Mutations in a nanobody against a PaaI family thioesterase

The nanobody covers a patch of β-strands and an adjoining loop on a PaaI family thioesterase from Bacteroidales, where hydrophobic side chains lie among charged ones. All structures and binding effects described here are computed predictions, with no experimental measurement behind them.

Target sequence: MEEKEHIHYDQFAKNSGIKLVEAKNGEAIAKMEIRNMHLNGLNLVHGGALFTLADFTLGAAVNSLGGAHVTMSASIHYVKSAKEGTLIGISKQVSAGRTIATYDVEIRLEATNDLIAIVRGNSFKKS

Starting nanobody: QVQLQESGGGLVQPGGSLRLSCAASGSTSRIHIMGWYRQVPGKERELVATIRGSIAYVFADSARGRFTISRGNAKNTVYLQMNNLKPEDTAVYYCWSLDYYDPLSDTWGQGTQVTVSS

In silico complex, binder last:
């Protein structure tokens, strides 16, 4: 089994409609079209859906450096609600050591560039 | 403050090419990402492509394989090379940038018109 193929095959992300725009040199951008499945009881994008996009984006970014990485910890701050359109996740590498990397991910609405959420996460290289 | 100035728009026939330029000035060391949006009157803006350092990200599906975003050497200038232009590429193209330190700060150019018609 090819490690790169296995790492990029994420059933939860796939079923959530997340698509990778590009991952290279330790950075990544991903997108997710908002569907009814993403909405909470107030018809706003579920906080979990936002986190899933951010976590996928972080994983794509760090795995573009090689190896297999898992998220060790992450915090999300919800800045603005969203209800329709396409969300984009934009990684920003804070640091990347041999074993631990730290990233910020900004979640934005594509059409308006509104900042929806900010995530800071740490990844751990499994080996 | 960052200021953005677009150039390179104009009228071109279907199948033609244009190269848009965006020159950034001011506090350019704060720029995280630069890129291009386009907007057809009466429709929402569409993110076309962005560049971080020298790494390009192309968003618009209709632009894949036809548009290339790149950065000028030693200058804070970003280019959008648009090849094999089609009438549906007709729009106002806006240069745009995100601040590295303040995620609520972005900058937009005034826009440059691209018109593809015979």
């Amino acid at each position: 089994m090819e490690e790169k193929e296995h790492i990029h095959y994420d059933q939860f992300a796939k079923n959530s409609g997340i698509k990778l725009v590009e991952a290279k040199n330790g950075e990544a951008i991903a997108k997710m079209e908002i569907r009814n499945m993403h909405l909470n009881g107030l018809n706003l994008v579920h906080g979990g859906a936002l986190f899933t996009l951010a976590d996928f984006t972080l994983g794509a970014a760090v795995n573009s450096l090689g190896g297999a990485h898992v998220t060790m910890s992450a915090s999300i701050h919800y800045v603005k609600s969203a209800k329709e359109g396409t969300l984009i996740g934009i990684s920003k590498q804070v640091s990347a050591g041999r074993t631990i990397a730290t990233y910020d991910v900004e979640i934005r609405l594509e059409a308006t560039n509104d900042l929806i959420a900010i995530v800071r996460g740490n990844s751990f290289k499994k080996s | 403050q960052v200021q953005l100035q677009e150039s390179g728009g104009g009228l071109v026939q279907p199948g033609g090419s244009l190269r848009l330029s965006c020159a950034a000035s001011g506090s350019t060391s704060r720029i995280h990402i630069m890129g291009w949006y386009r907007q057809v009157p009466g429709k929402e803006r569409e993110l076309v492509a962005t560049i971080r350092g020298s790494i390009a990200y192309v968003f618009a599906d209709s632009a894949r394989g036809r548009f290339t975003i790149s950065r000028g050497n030693a200058k804070n200038t970003v280019y959008l090379q648009m090849n094999n232009l089609k009438p549906e590429d007709t729009a106002v193209y806006y240069c745009w940038s995100l601040d590295y330190y303040d995620p609520l700060s972005d900058t937009w150019g005034q826009g440059t018109q691209v018109t593809v018609s015979s």

Residues are numbered sequentially along each chain, without an antibody numbering scheme. In the starting complex, CDR1 touches target Lys92, CDR2 reaches the strands bearing Glu22, Glu27 and Ile29, and CDR3 meets Lys92, Arg108, Asn113 and Leu115. The framework rests against target Glu110 and Ala111. Each design mutates the running best, initially the starting nanobody, and is compared with it.

The first design, W96Y with Y100D in CDR3, is less likely to bind, by the model. Binder Trp96 originally rests on target Asn113, while Tyr100 lies against target Lys92 and hydrogen-bonds to it through the backbone. The variant has no reliable placement. Lost aromatic surface may outweigh any attraction between aspartate and lysine, but the two mutations cannot be separated.

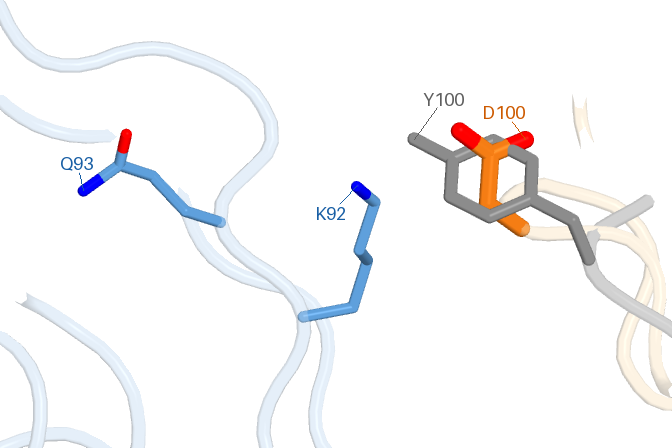
Y100D beside target Lys92 and Gln93, with the old side chain in gray, the new one in orange and target residues in blue. Here and below, any dashes link polar atoms that lie close in one sampled model; the text counts only contacts that most of the models share.

V58G in CDR2 makes the nanobody more likely to bind, by the model, and becomes the running best. Valine only grazes target Val21, and glycine only grazes Glu110, but the pose shifts. Binder Arg52 gains contact with target Ile90, and Ile55 takes over from Tyr57 against target Glu22. Binder Phe59 leaves target Ile29, and Tyr37 loses its hydrogen bond to the Glu110 backbone. Glycine's small size or flexibility may let CDR2 settle differently.

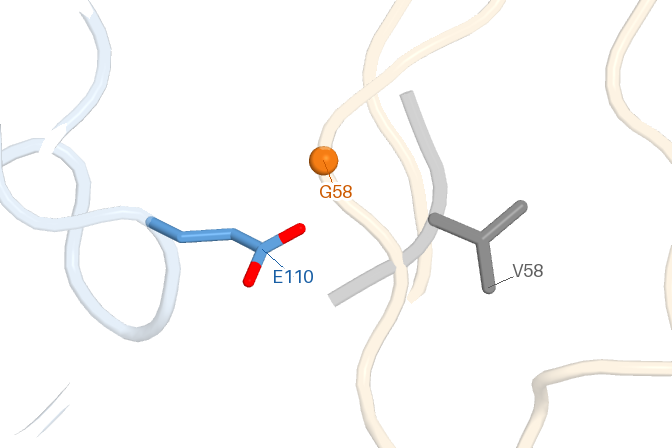
V58G near target Glu110, with the old binder laid onto the new pose.

With I55R in CDR2, predicted binding is far less likely. Isoleucine contacts target Glu22, whereas the arginine variant cannot be placed with confidence. Although arginine could pair with glutamate, this spot may suit a compact nonpolar group better, and target Lys24 is also nearby.

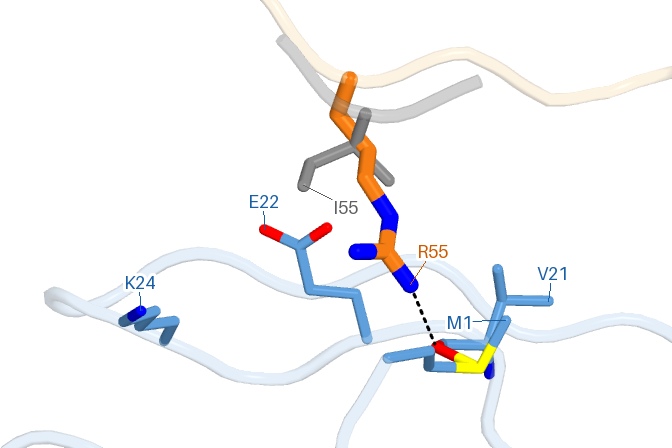
I55R with target Met1, Val21, Glu22 and Lys24.

The combination of I55N, L98Q and Y100V is also far less likely to bind, by the model. It replaces the binder residues touching target Glu22, Arg108 and Lys92, respectively, and no dependable pose remains. Two hydrophobic side chains become polar and a ring is removed, any of which could be responsible.

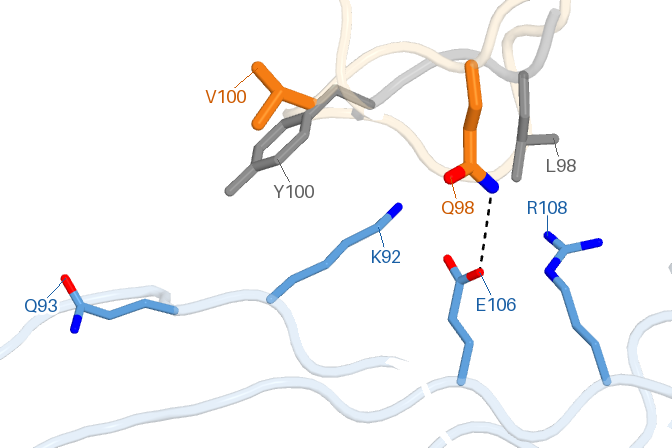
L98Q and Y100V with target Lys92, Gln93, Glu106 and Arg108.

Y57Q in CDR2 gives a design that the model finds much less likely to bind. The tyrosine ring covers target Ile29, Ile88 and Ile90, and with glutamine the placement becomes uncertain. A flexible amide is probably a poor substitute for a broad ring on this hydrophobic cluster.

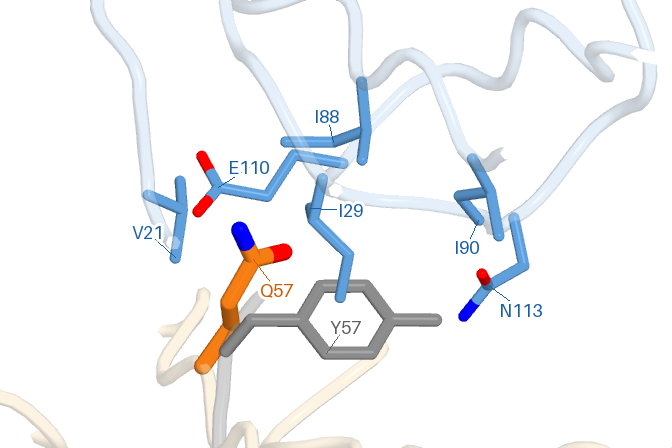
Y57Q, laid onto the earlier pose, with target Val21, Ile29, Ile88, Ile90, Glu110 and Asn113.

Pairing Y57F with L98F makes binding far less likely in the prediction. Binder residue 57 keeps a ring for the three target isoleucines but loses its hydroxyl, while a bulkier group replaces the leucine against target Arg108. No trustworthy pose emerges, and either mutation could be the cause.

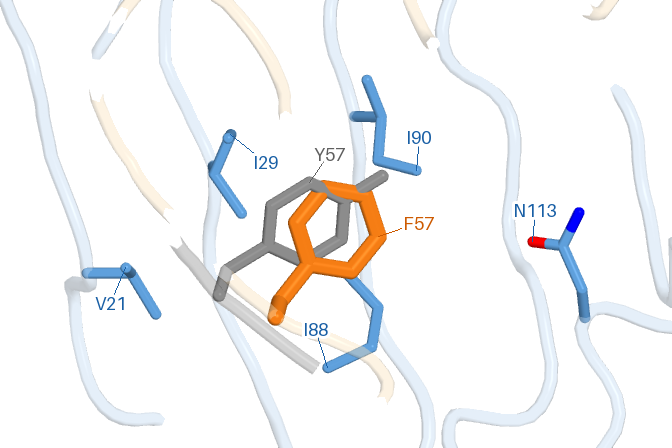
Y57F with target Val21, Ile29, Ile88, Ile90 and Asn113.

For H32Y in CDR1 with P103V in CDR3, the modelled likelihood of binding falls sharply. Binder His32 touches target Lys92, while Pro103 sits against target Leu115 and makes a backbone hydrogen bond to Arg108. The variant lacks a credible placement, so contacts cannot show whether the larger ring or the altered loop is at fault.

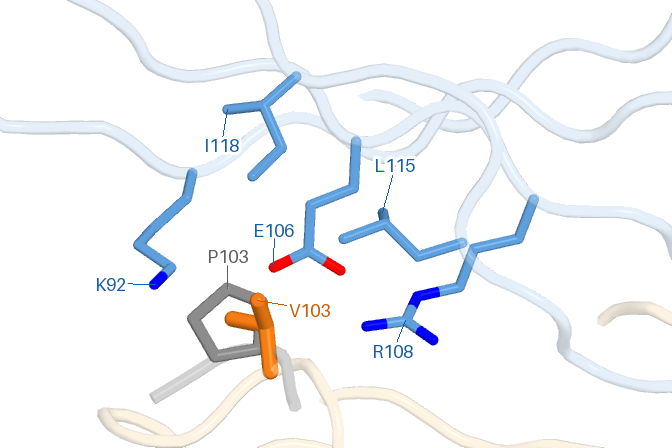
P103V with target Lys92, Glu106, Arg108, Leu115 and Ile118.

A design carrying I55V, L98M and Y101N is far less likely to bind, by the model. The first two mutations preserve hydrophobic character against target Glu22 and Arg108, and the third removes a CDR3 ring that only brushes target Lys92. Even so, the pose is unresolved. Side-chain shape may matter as well as hydrophobicity.

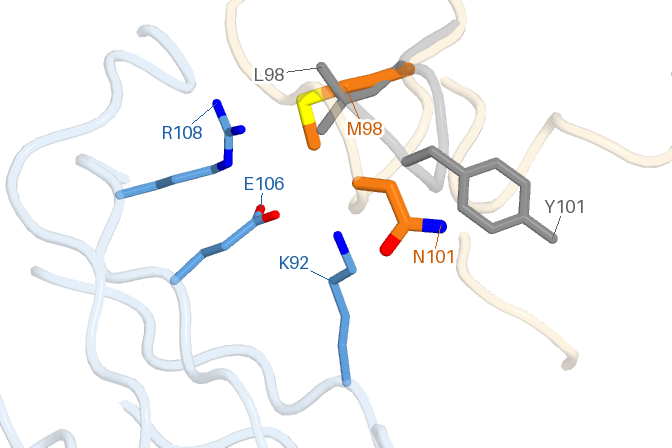
L98M and Y101N, laid onto the earlier pose, with target Lys92, Glu106 and Arg108.

I55L, L98E and L104G together leave the nanobody much less likely to bind in the model, with no reliable pose. They move the branch of the side chain beside target Glu22, put an acid opposite Arg108 and remove the leucine touching Leu115. The possible salt bridge does not rescue the combination, perhaps because nonpolar contact is lost.

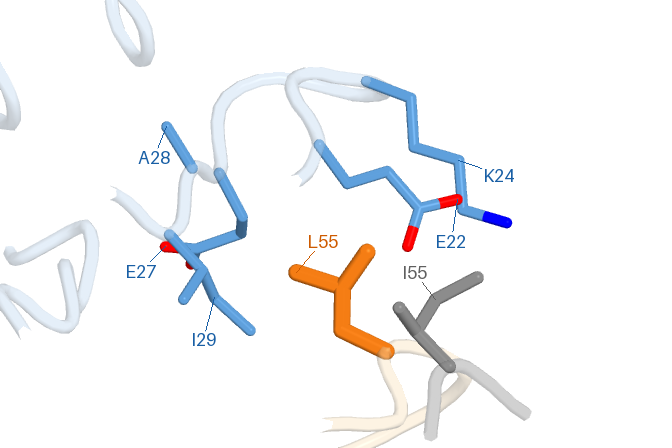
I55L with target Glu22, Lys24, Glu27, Ala28 and Ile29.

With H32F, R52H and Y100W, the design is far more likely to bind, by the model, and becomes the running best. Binder Phe32 reaches target Ile90 and Glu106 in addition to Lys92. His52 retains the arginine's contacts with target Ile29 and Ile90 and its hydrogen bond to the Ser91 backbone, and also touches Glu27. Trp100 preserves both interactions with target Lys92, and binder Ser54 gains a hydrogen bond to target Lys24. The new rings plausibly cover the strands more fully, though no single mutation can be credited.

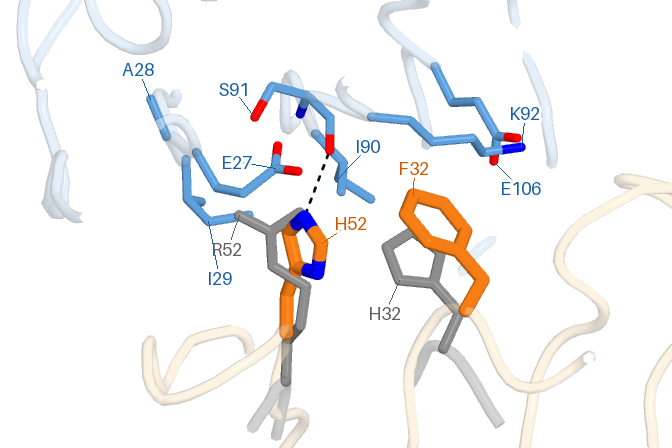
R52H and H32F with target Glu27, Ala28, Ile29, Ile90, Ser91, Lys92 and Glu106.

L98H alone makes predicted binding far less likely. Histidine trades leucine's packing against target Arg108 for hydrogen bonds to Glu106 and Arg108. Binder Trp100 gains contact with target Asp104 but loses its backbone hydrogen bond to Lys92, while binder Pro103 leaves target Leu115 and Ile55 leaves target Lys24. The new polar bonds appear to come at the expense of the surrounding fit.

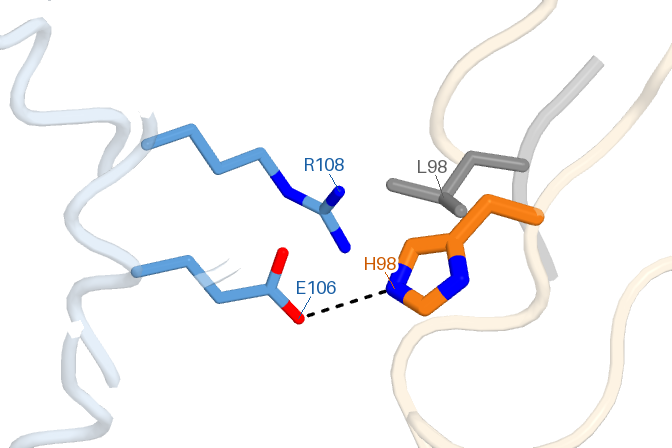
L98H with target Glu106 and Arg108.

The design with I33L in CDR1 and S105L in CDR3 is more likely to bind, by the model, and is carried forward as the running best. Binder residue 33 touches target Ile90 before and after, and residue 105 has no persistent target contact in either form. The gains lie elsewhere: binder Leu47 meets target Thr112, and Thr50 and Tyr57 hydrogen-bond to target Asn113. This suggests an indirect adjustment, which could stem from either mutation.

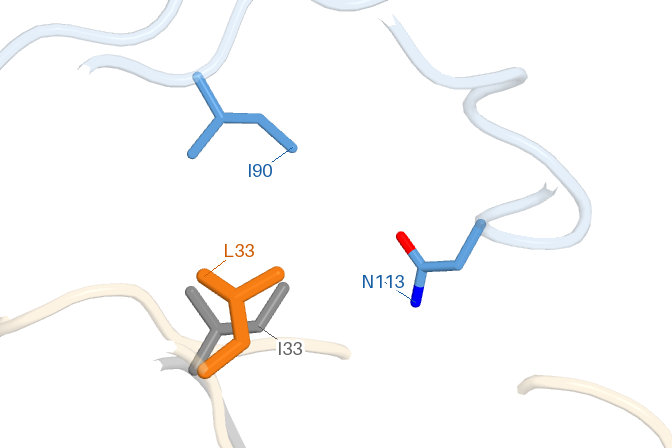
I33L with target Ile90 and Asn113.

After G58K, the nanobody is far less likely to bind, by the model. Glycine skims target Glu110, but lysine forms no lasting contact. Binder Ile55 gains target Glu27 and Ala28, and Tyr57 gains Val21. However, framework Tyr37 loses its hydrogen bond to the target Thr112 backbone, and Leu47 leaves target Ala111 and Thr112. Together with the valine result, this suggests that a side chain here hinders the preferred seating.

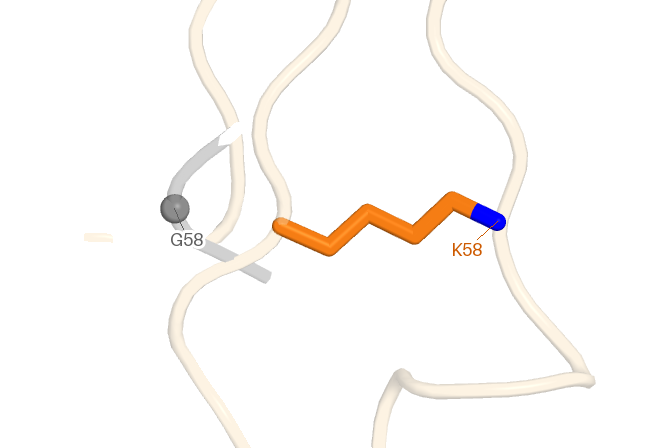
G58K, with the old binder laid onto the new pose and no target residue close enough to be drawn.

Y57W is about as likely to bind as the running best, by the model, and is not kept. Tryptophan retains the contact with target Ile90 and the hydrogen bond to Asn113, and reaches Glu110, but gives up packing against Ile29, Ile88 and Asn113. Binder Leu33 and His52 lose target Ile90, and His52 also loses Glu27. A large ring that can hydrogen-bond may be enough to serve here.

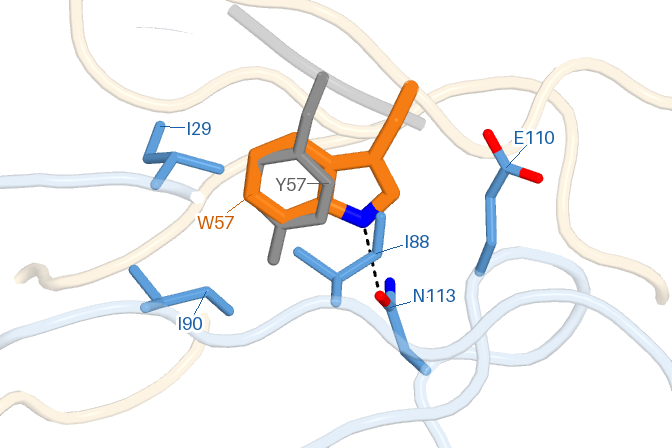
Y57W with target Ile29, Ile88, Ile90, Glu110 and Asn113.

P103S leaves the predicted likelihood of binding essentially unchanged, so the running best stands. Serine keeps proline's contact with target Leu115 and its backbone hydrogen bond to Arg108. It adds a hydrogen bond to target Glu106, while binder Ile55 loses contact with target Lys24. The proline ring therefore seems dispensable in this design.

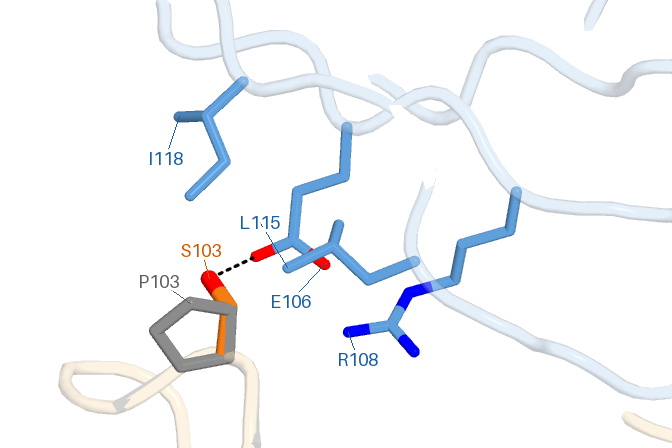
P103S with target Glu106, Arg108, Leu115 and Ile118.

The best design overall carries H32F, I33L, R52H, V58G, Y100W and S105L. Its interface is confidently predicted, and by the model it is far more likely to bind than the starting nanobody.

Final nanobody: QVQLQESGGGLVQPGGSLRLSCAASGSTSRIFLMGWYRQVPGKERELVATIHGSIAYGFADSARGRFTISRGNAKNTVYLQMNNLKPEDTAVYYCWSLDWYDPLLDTWGQGTQVTVSS

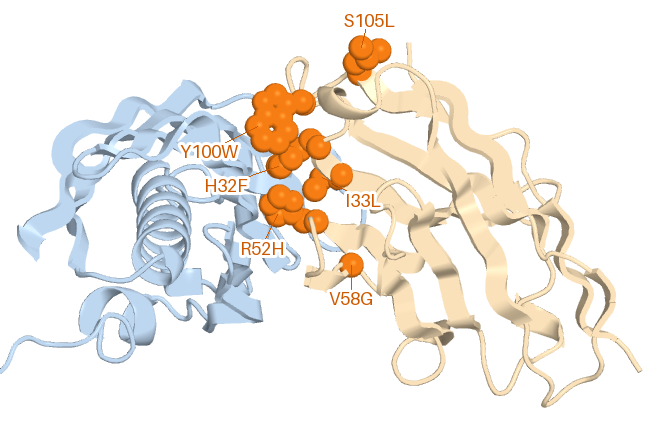
The final complex, with the target in pale blue, the binder in pale orange and side chains that differ from the start as orange spheres.

The predictions favor a binder that covers target Ile29, Ile88 and Ile90 with rings and nonpolar side chains, supplied here by Phe32, Leu33, His52, Ile55 and Tyr57. Binder position 57 does best with a ring that can also hydrogen-bond to target Asn113, either tyrosine or tryptophan. Target Lys92 is flanked by binder Phe32 and Trp100, which arrived together with His52. In CDR3, Trp96 meets target Asn113, Leu98 meets Arg108, and Leu104 joins proline or serine at 103 against Leu115. Hydrogen bonds to target Lys24, Ser91, Lys92, Arg108, Thr112 and Asn113 complete the interface.

The predictions also favor glycine at binder position 58 and keeping Ile55 and Leu98, since every design replacing either of those two fares far worse, although only I55R and L98H isolate the effect. They argue against glutamine at 57 and against adding charged or polar groups merely because a partner lies nearby on the target: no design that introduces a charge comes out ahead.